The binding site on this SGNH/GDSL hydrolase family protein from Enterobacterales poses a mixed chemical problem. It is mostly helical, and greasy and aromatic side chains lie close to charged and polar ones. A binder has to cover the nonpolar surface without stranding the polar groups beside it. The binder here is a 65-residue minibinder that meets the site with strands and loops. All of the effects below come from computer-predicted structures judged at the binding interface; nothing has been measured.

Target sequence: MIISLGTNDFVQYGSDEWLKYYSLVFQFIAEIQSENPLATIVWISPPHLKNPEHERYLIHTRHIIKHSAMLLNIHYLDINQPHILGTQWQSVIHNETVRTDDGIHITRKGGVRVIREVVKILNGQD

Starting binder sequence: RTIQYFKHKNYDDGITLKVDPENGKAFLKFKNTKKDALISGTYRFDSDDELTFIYDDYEGEFVRE

Co-folded model of the target and the binder:
């Protein structure tokens, strides 16, 4: 199962709303595992966004997702790596356009990079 | 000394705290899951029935169940 959620979940760190979001992420994963105990689950990290205000919130969103994935023993794929979408928002990597002009979406070529990494994870489970 | 249970003061479902006074630790538990969150932090009592749970930058008020 592949999850690509959280890109527009902007919660204030250290707040009660942050704690509630953490609980929802954890319960979501646990419910999937309860209904599908043998499923391989991969949560794809929210990509970097061009808007620095949104990016500041997403740092904490990624932390919640990553930590919940670790605690529940599912795969967390960080797509913000140099060989995928880069360690910061950038539109072009190795002469390929990987992000759209809106500073949010991933192009088809960016998507191929992400899917290639997902396939590596799924094949490693076999 | 026994394990004590607290619930979030303002949210009425889904989030409880398991307090182990012998070890000075508190663990978050999310309601209706098969697994504990195992998110651990410290705490301070504000009264006999109220405590503040502390995890990194988060501080939240919990009341005895």
């Amino acid at each position: 199962m592949i999850i690509s959620l959280g890109t527009n979940d902007f919660v204030q760190y250290g707040s009660d709303e942050w704690l509630k979001y953490y609980s929802l992420v954890f319960q979501f994963i646990a419910e999937i595992q309860s209904e599908n105990p043998l499923a391989t689950i991969v949560w794809i990290s929210p990509p970097h966004l061009k808007n620095p205000e949104h990016e500041r919130y997403l740092i904490h969103t990624r932390h919640i997702i990553k930590h919940s994935a670790m605690l529940l023993n599912i795969h967390y794929l960080d797509i913000n790596q140099p060989h995928i979408l880069g360690t910061q928002w950038q539109s072009v990597i190795h002469n390929e356009t990987v992000r759209t002009d809106d500073g949010i979406h991933i192009t088809r070529k960016g998507g191929v990079r992400v899917i290639r990494e997902v396939v590596k994870i799924l094949n490693g489970q076999d | 000394r026994t394990i004590q249970y607290f619930k979030h003061k303002n949210y009425d479902d889904g989030i409880t705290l398991k307090v182990d006074p012998e070890n000075g630790k508190a663990f978050l538990k999310f309601k209706n899951t098969k697994k504990d969150a195992l998110i651990s932090g410290t705490y301070r009592f504000d009264s006999d029935d109220e405590l503040t749970f502390i995890y990194d930058d988060y501080e939240g008020e919990f009341v005895r169940e």

On the target, L19, Y22, F26, A30, L71 and L72 offer nonpolar or aromatic surface, while D16, K20, S23 and Q27 add charge and polarity. W18 and Y13 lie toward one end. In the starting binder, I15, L28, F30 and I39 cover parts of the greasy surface, H8 and Y58 hydrogen-bond to target D16, and D56 hydrogen-bonds to target Y13. Each design below is compared with the running best, which at first is this starting binder.

The first design carries F30S, in a binder loop. The predicted effect is neutral, and F30 stays in the running best. The phenylalanine lies against target Y22, S23 and F26; the serine instead contacts Q27 and hydrogen-bonds to it. The new polar contact may offset the lost aromatic one.

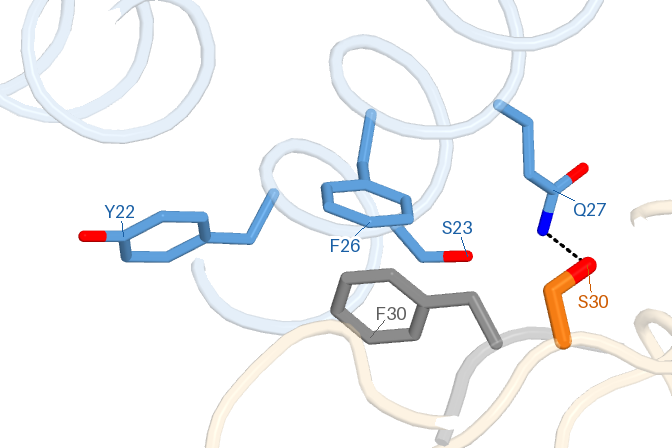
Close-up of F30S, with the old side chain in gray, the new one in orange and target residues Y22, S23, F26 and Q27 in blue. Each close-up shows one of several predicted models, with close polar atoms joined by dashes; some don't hold up in repeat predictions, and the text doesn't count them.

The next mutation is Y11L, in a loop near target D16 and K20. Its predicted effect is positive, so L11 enters the running best. Tyrosine touches both target residues, whereas leucine keeps only the contact with D16. The contacts at this position therefore don't explain the gain. Elsewhere, binder A37 picks up target L72 and binder L28 loses L19.

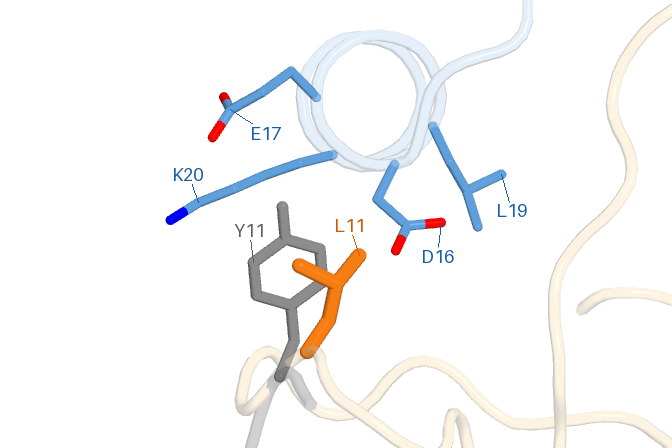
Close-up of Y11L beside target residues D16, E17, L19 and K20.

D56E lengthens an acidic loop side chain by one carbon. No change is predicted, and D56 is retained. Both acids hydrogen-bond to target Y13, so the key interaction survives the swap, which probably accounts for the result.

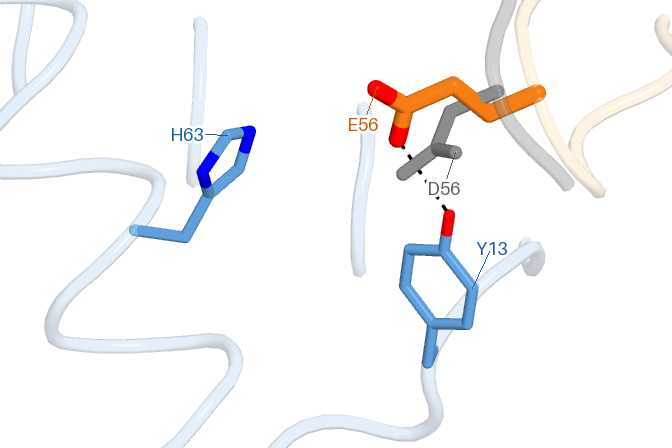
Close-up of D56E with target residues Y13 and H63.

N10Y/I39F changes two positions at once. The pair has a neutral predicted effect and is not carried forward. N10 has no steady target contact, and Y10 only grazes target D16. At position 39, in a loop, isoleucine touches target Y22 and F26, while phenylalanine keeps Y22 alone. Both side chains at 39 are nonpolar, which may be why so little changes.

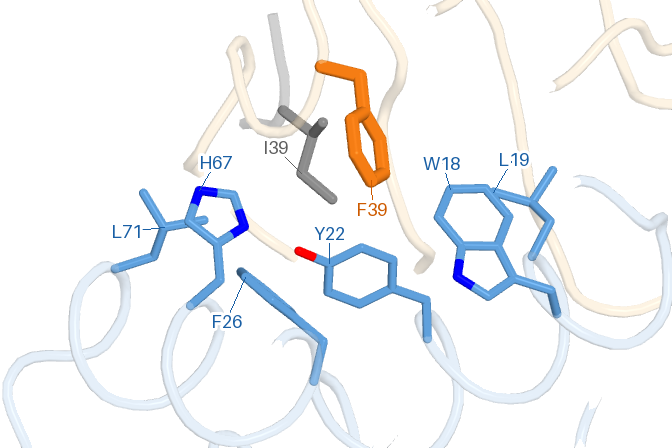
Close-up of I39F among target residues W18, L19, Y22, F26, H67 and L71.

L11W/D57F places two large aromatic groups in binder loops. Here the predicted effect is strongly negative, and the running best keeps L11 and D57. Before the change, L11 lies against target D16 and D57 against target Y13. Afterward the model no longer places the binder reliably, so the new contacts can't be read. Bulk is a possible cause, but the two mutations are not separated.

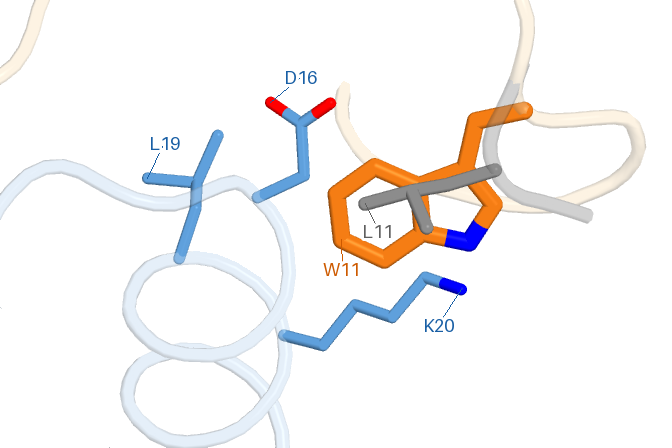
Close-up of L11W near target residues D16, L19 and K20.

I15Y/A37F enlarges two more loop side chains. The predicted effect is negative, and neither mutation is kept. I15 sits on target L19 and S23; Y15 holds both, adds K20 and hydrogen-bonds to S23. Meanwhile position 37 trades target L72 for F26 and L71. Binder D13 loses its salt bridge with target K20, a charge pairing whose loss may outweigh the added contacts.

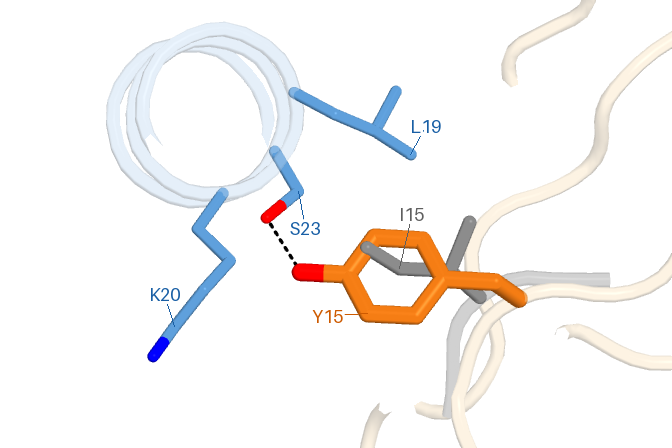
Close-up of I15Y with target residues L19, K20 and S23.

F30L/Y55H alters a loop residue and a strand residue, both aromatic in the running best. A large negative effect is predicted, and both originals stay. L30 still reaches target S23 and F26 but gives up L19 and Y22. Y55 covers target W18 and hydrogen-bonds to H67, whereas H55 makes only slight contact with Y13 and W18. Lost aromatic surface is a likely factor, though the pair leaves each mutation's share unknown.

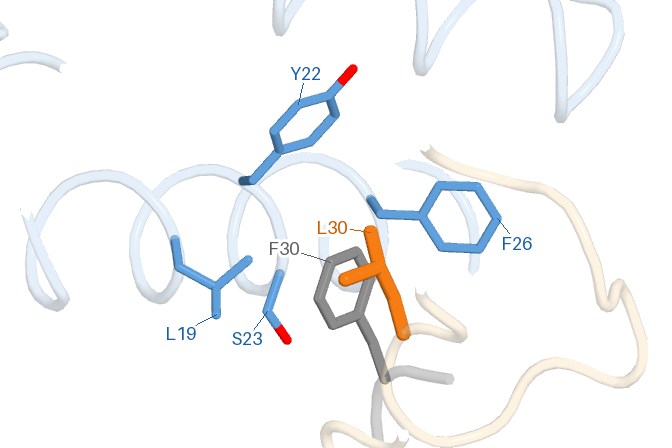
Close-up of F30L with target residues L19, Y22, S23 and F26.

Y58H is a single change on a binder strand. Its predicted effect is strongly negative, and Y58 remains. The tyrosine spans target G14, S15, W18 and L19 while hydrogen-bonding to D16. With histidine, the predicted placement of the binder becomes unreliable, so no replacement contacts can be trusted. The smaller, more polar ring probably can't fill both the greasy and the hydrogen-bonding role.

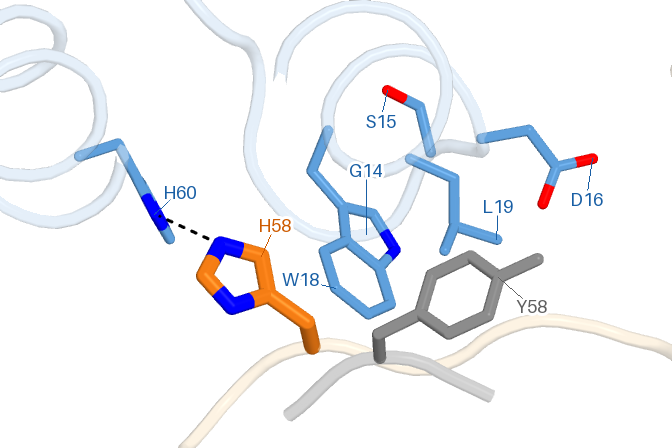
Close-up of Y58H surrounded by target residues G14, S15, D16, W18, L19 and H60.

L38S/D57A trims two loop side chains. The predicted effect is positive, and both mutations join the running best. Position 38 grazes target L71 before and after, and position 57 stays against target Y13. One possible benefit is that A57 removes a negative charge that had no charged partner among its listed contacts. Binder Y55 also gains target Y22. Because the mutations arrive together, the credit can't be divided.

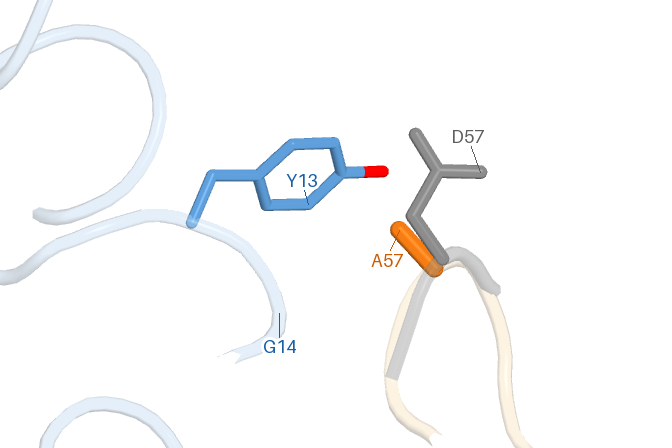
Close-up of D57A beside target residues Y13 and G14.

T33V replaces a loop hydroxyl with a methyl group. This has a positive predicted effect, and V33 becomes part of the running best. Threonine touches target F26; valine touches F26, Q27 and A30. A fully nonpolar side chain plausibly suits F26 and A30 better.

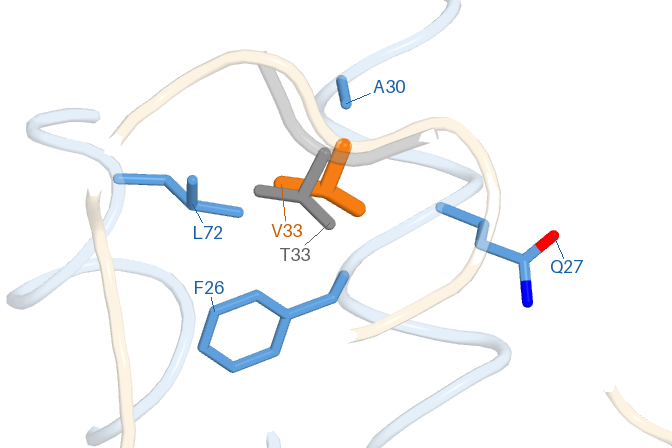
Close-up of T33V against target residues F26, Q27, A30 and L72.

H8R, on the first binder strand, swaps one basic-type side chain for a longer one with a firm positive charge. The predicted effect is neutral, and H8 stays. Histidine hydrogen-bonds to target D16. Arginine forms a salt bridge with D16 and hydrogen-bonds to its backbone. Both suit an acidic neighbor, which may explain the tie.

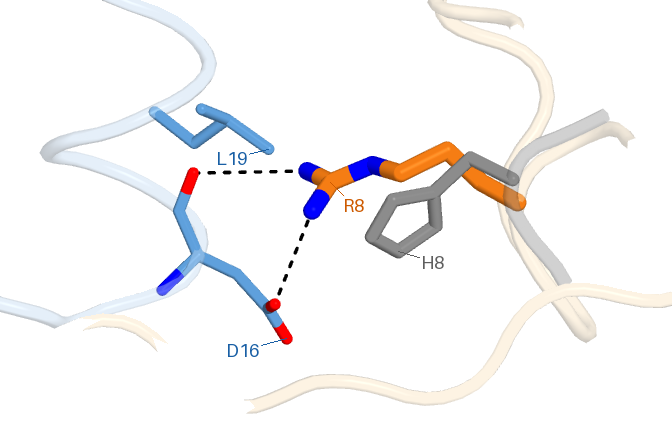
Close-up of H8R with target residues D16 and L19.

Y55F/D56E modifies two adjacent positions near target W18 and Y13. Together they leave the prediction about level, and the running best is unchanged. F55 keeps the aromatic contact with W18 and adds Y22. E56 keeps its hydrogen bond to Y13 and gains one to H63. The main chemistry is preserved at both positions, a plausible reason for the neutral result.

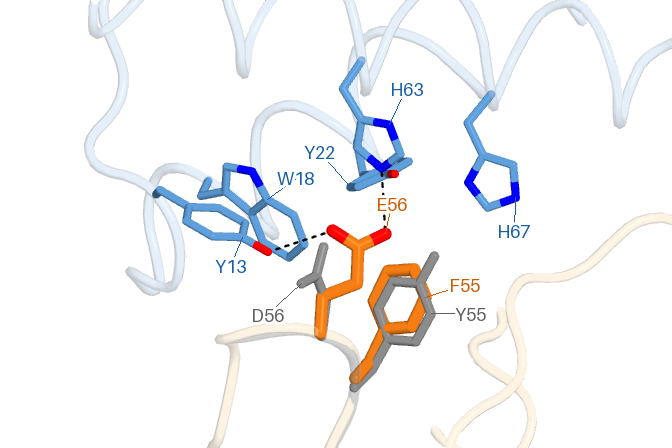
Close-up of Y55F and D56E with target residues Y13, W18, Y22, H63 and H67.

D56E/E65I pairs the same acidic swap with a change at the binder's last residue. Again the predicted effect is neutral, and neither mutation is adopted. E56 retains the hydrogen bond to target Y13 but not the broader contact with Y13 and W18. Position 65 has no steady target contact with either side chain, so little direct effect is expected there.

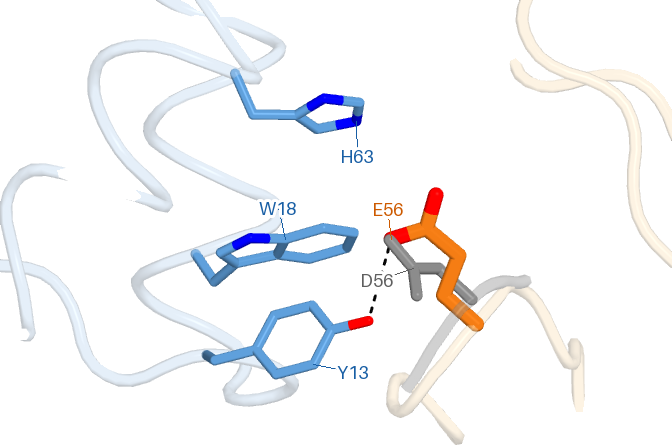
Close-up of D56E with target residues Y13, W18 and H63.

L28H/S38M puts a polar ring on a binder strand and a long nonpolar side chain in a loop. The predicted effect is strongly negative, and L28 and S38 remain. L28 covers target L19; H28 leaves it and hydrogen-bonds to S23 instead. M38 reaches target F26, while binder I15 loses both L19 and S23. Uncovering the greasy L19 is a likely cost, but the pair doesn't isolate it.

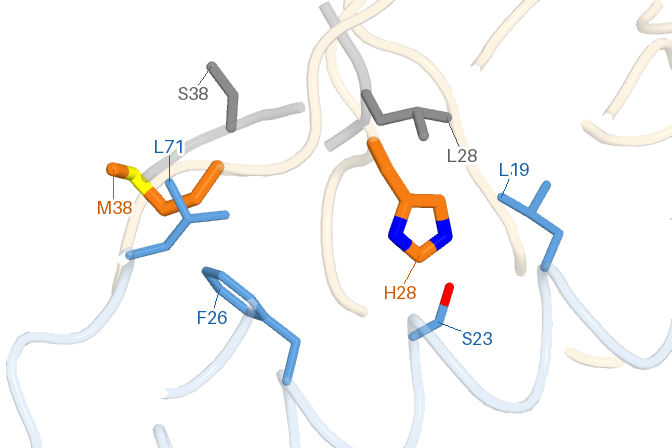
Close-up of L28H and S38M with target residues L19, S23, F26 and L71.

I15Y appears here as a single mutation on the current running best. The predicted effect is negative, and I15 stays. Y15 keeps target L19 and S23 and adds K20, yet binder D13 loses its contact with K20 and binder I39 loses F26. The larger ring may disturb neighboring contacts that matter more than the one it adds.

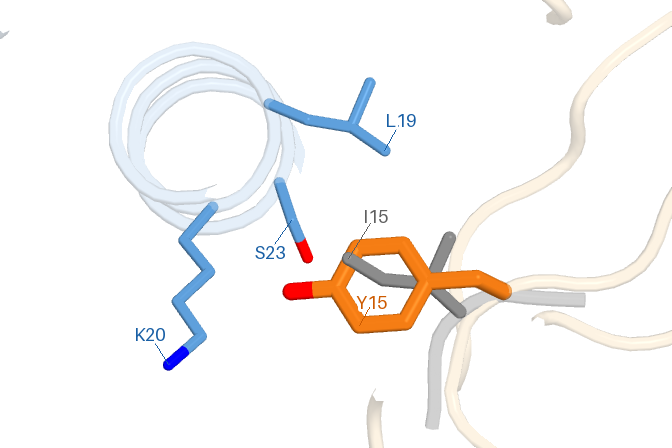
Close-up of I15Y against target residues L19, K20 and S23.

D56E is also modeled alone on this running best. No predicted gain or loss follows, and D56 is kept. The glutamate hydrogen-bonds to target Y13 and H63, while the aspartate's contact with W18 disappears. The new hydrogen bond may balance that loss.

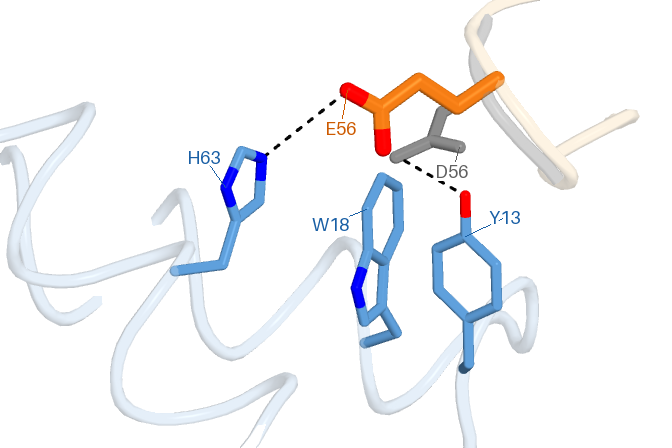
Close-up of D56E near target residues Y13, W18 and H63.

I15E/I39F changes two loop residues that face nonpolar parts of the site. A strongly negative effect is predicted, and both isoleucines stay. E15 keeps only a faint contact with target S23 and abandons L19. F39 holds Y22 and exchanges F26 for H67. A charged side chain is a poor match for L19, so I15E is the likelier culprit, although the pair can't prove it.

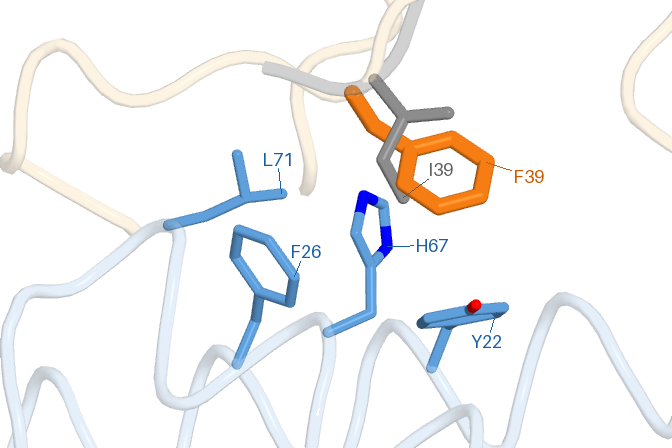
Close-up of I39F with target residues Y22, F26, H67 and L71.

The overall best design combines Y11L, T33V, L38S and D57A, and its predicted improvement over the starting binder is large.

Final binder sequence: RTIQYFKHKNLDDGITLKVDPENGKAFLKFKNVKKDASISGTYRFDSDDELTFIYDAYEGEFVRE

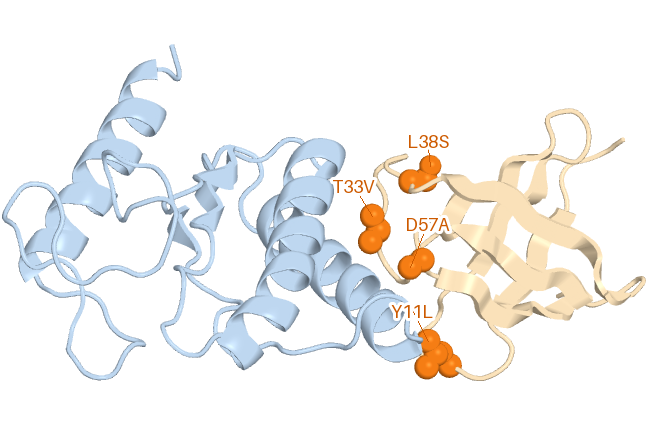
The whole final complex, with the target in pale blue, the binder in pale orange and the side chains that differ from the start shown as orange spheres.

The predictions favor a binder that keeps nonpolar side chains over the greasy helical surface and places polar groups only where they have partners. Position 15 favors isoleucine against target L19 and S23: tyrosine is worse even alone, and glutamate fares badly in a pair. Position 28 appears to need a nonpolar side chain over L19, though its histidine test is also paired. Valine suits position 33, beside F26 and A30. Position 39 seems to tolerate isoleucine or phenylalanine.

At the more polar end, Y58 is the clearest requirement, joining nonpolar contact to a hydrogen bond with target D16. Position 8 accepts histidine or arginine facing D16, and position 56 accepts either acid near Y13. An aromatic ring at 55 looks useful beside W18. Position 30 is less clear, since serine alone is neutral and leucine is tested only in a pair. Leucine is favored at 11, for reasons the contacts don't show, and small residues at 38 and 57 are favored as a pair. The main things to avoid are charge or polarity over L19 and extra bulk that costs neighboring contacts, such as the one between binder D13 and target K20.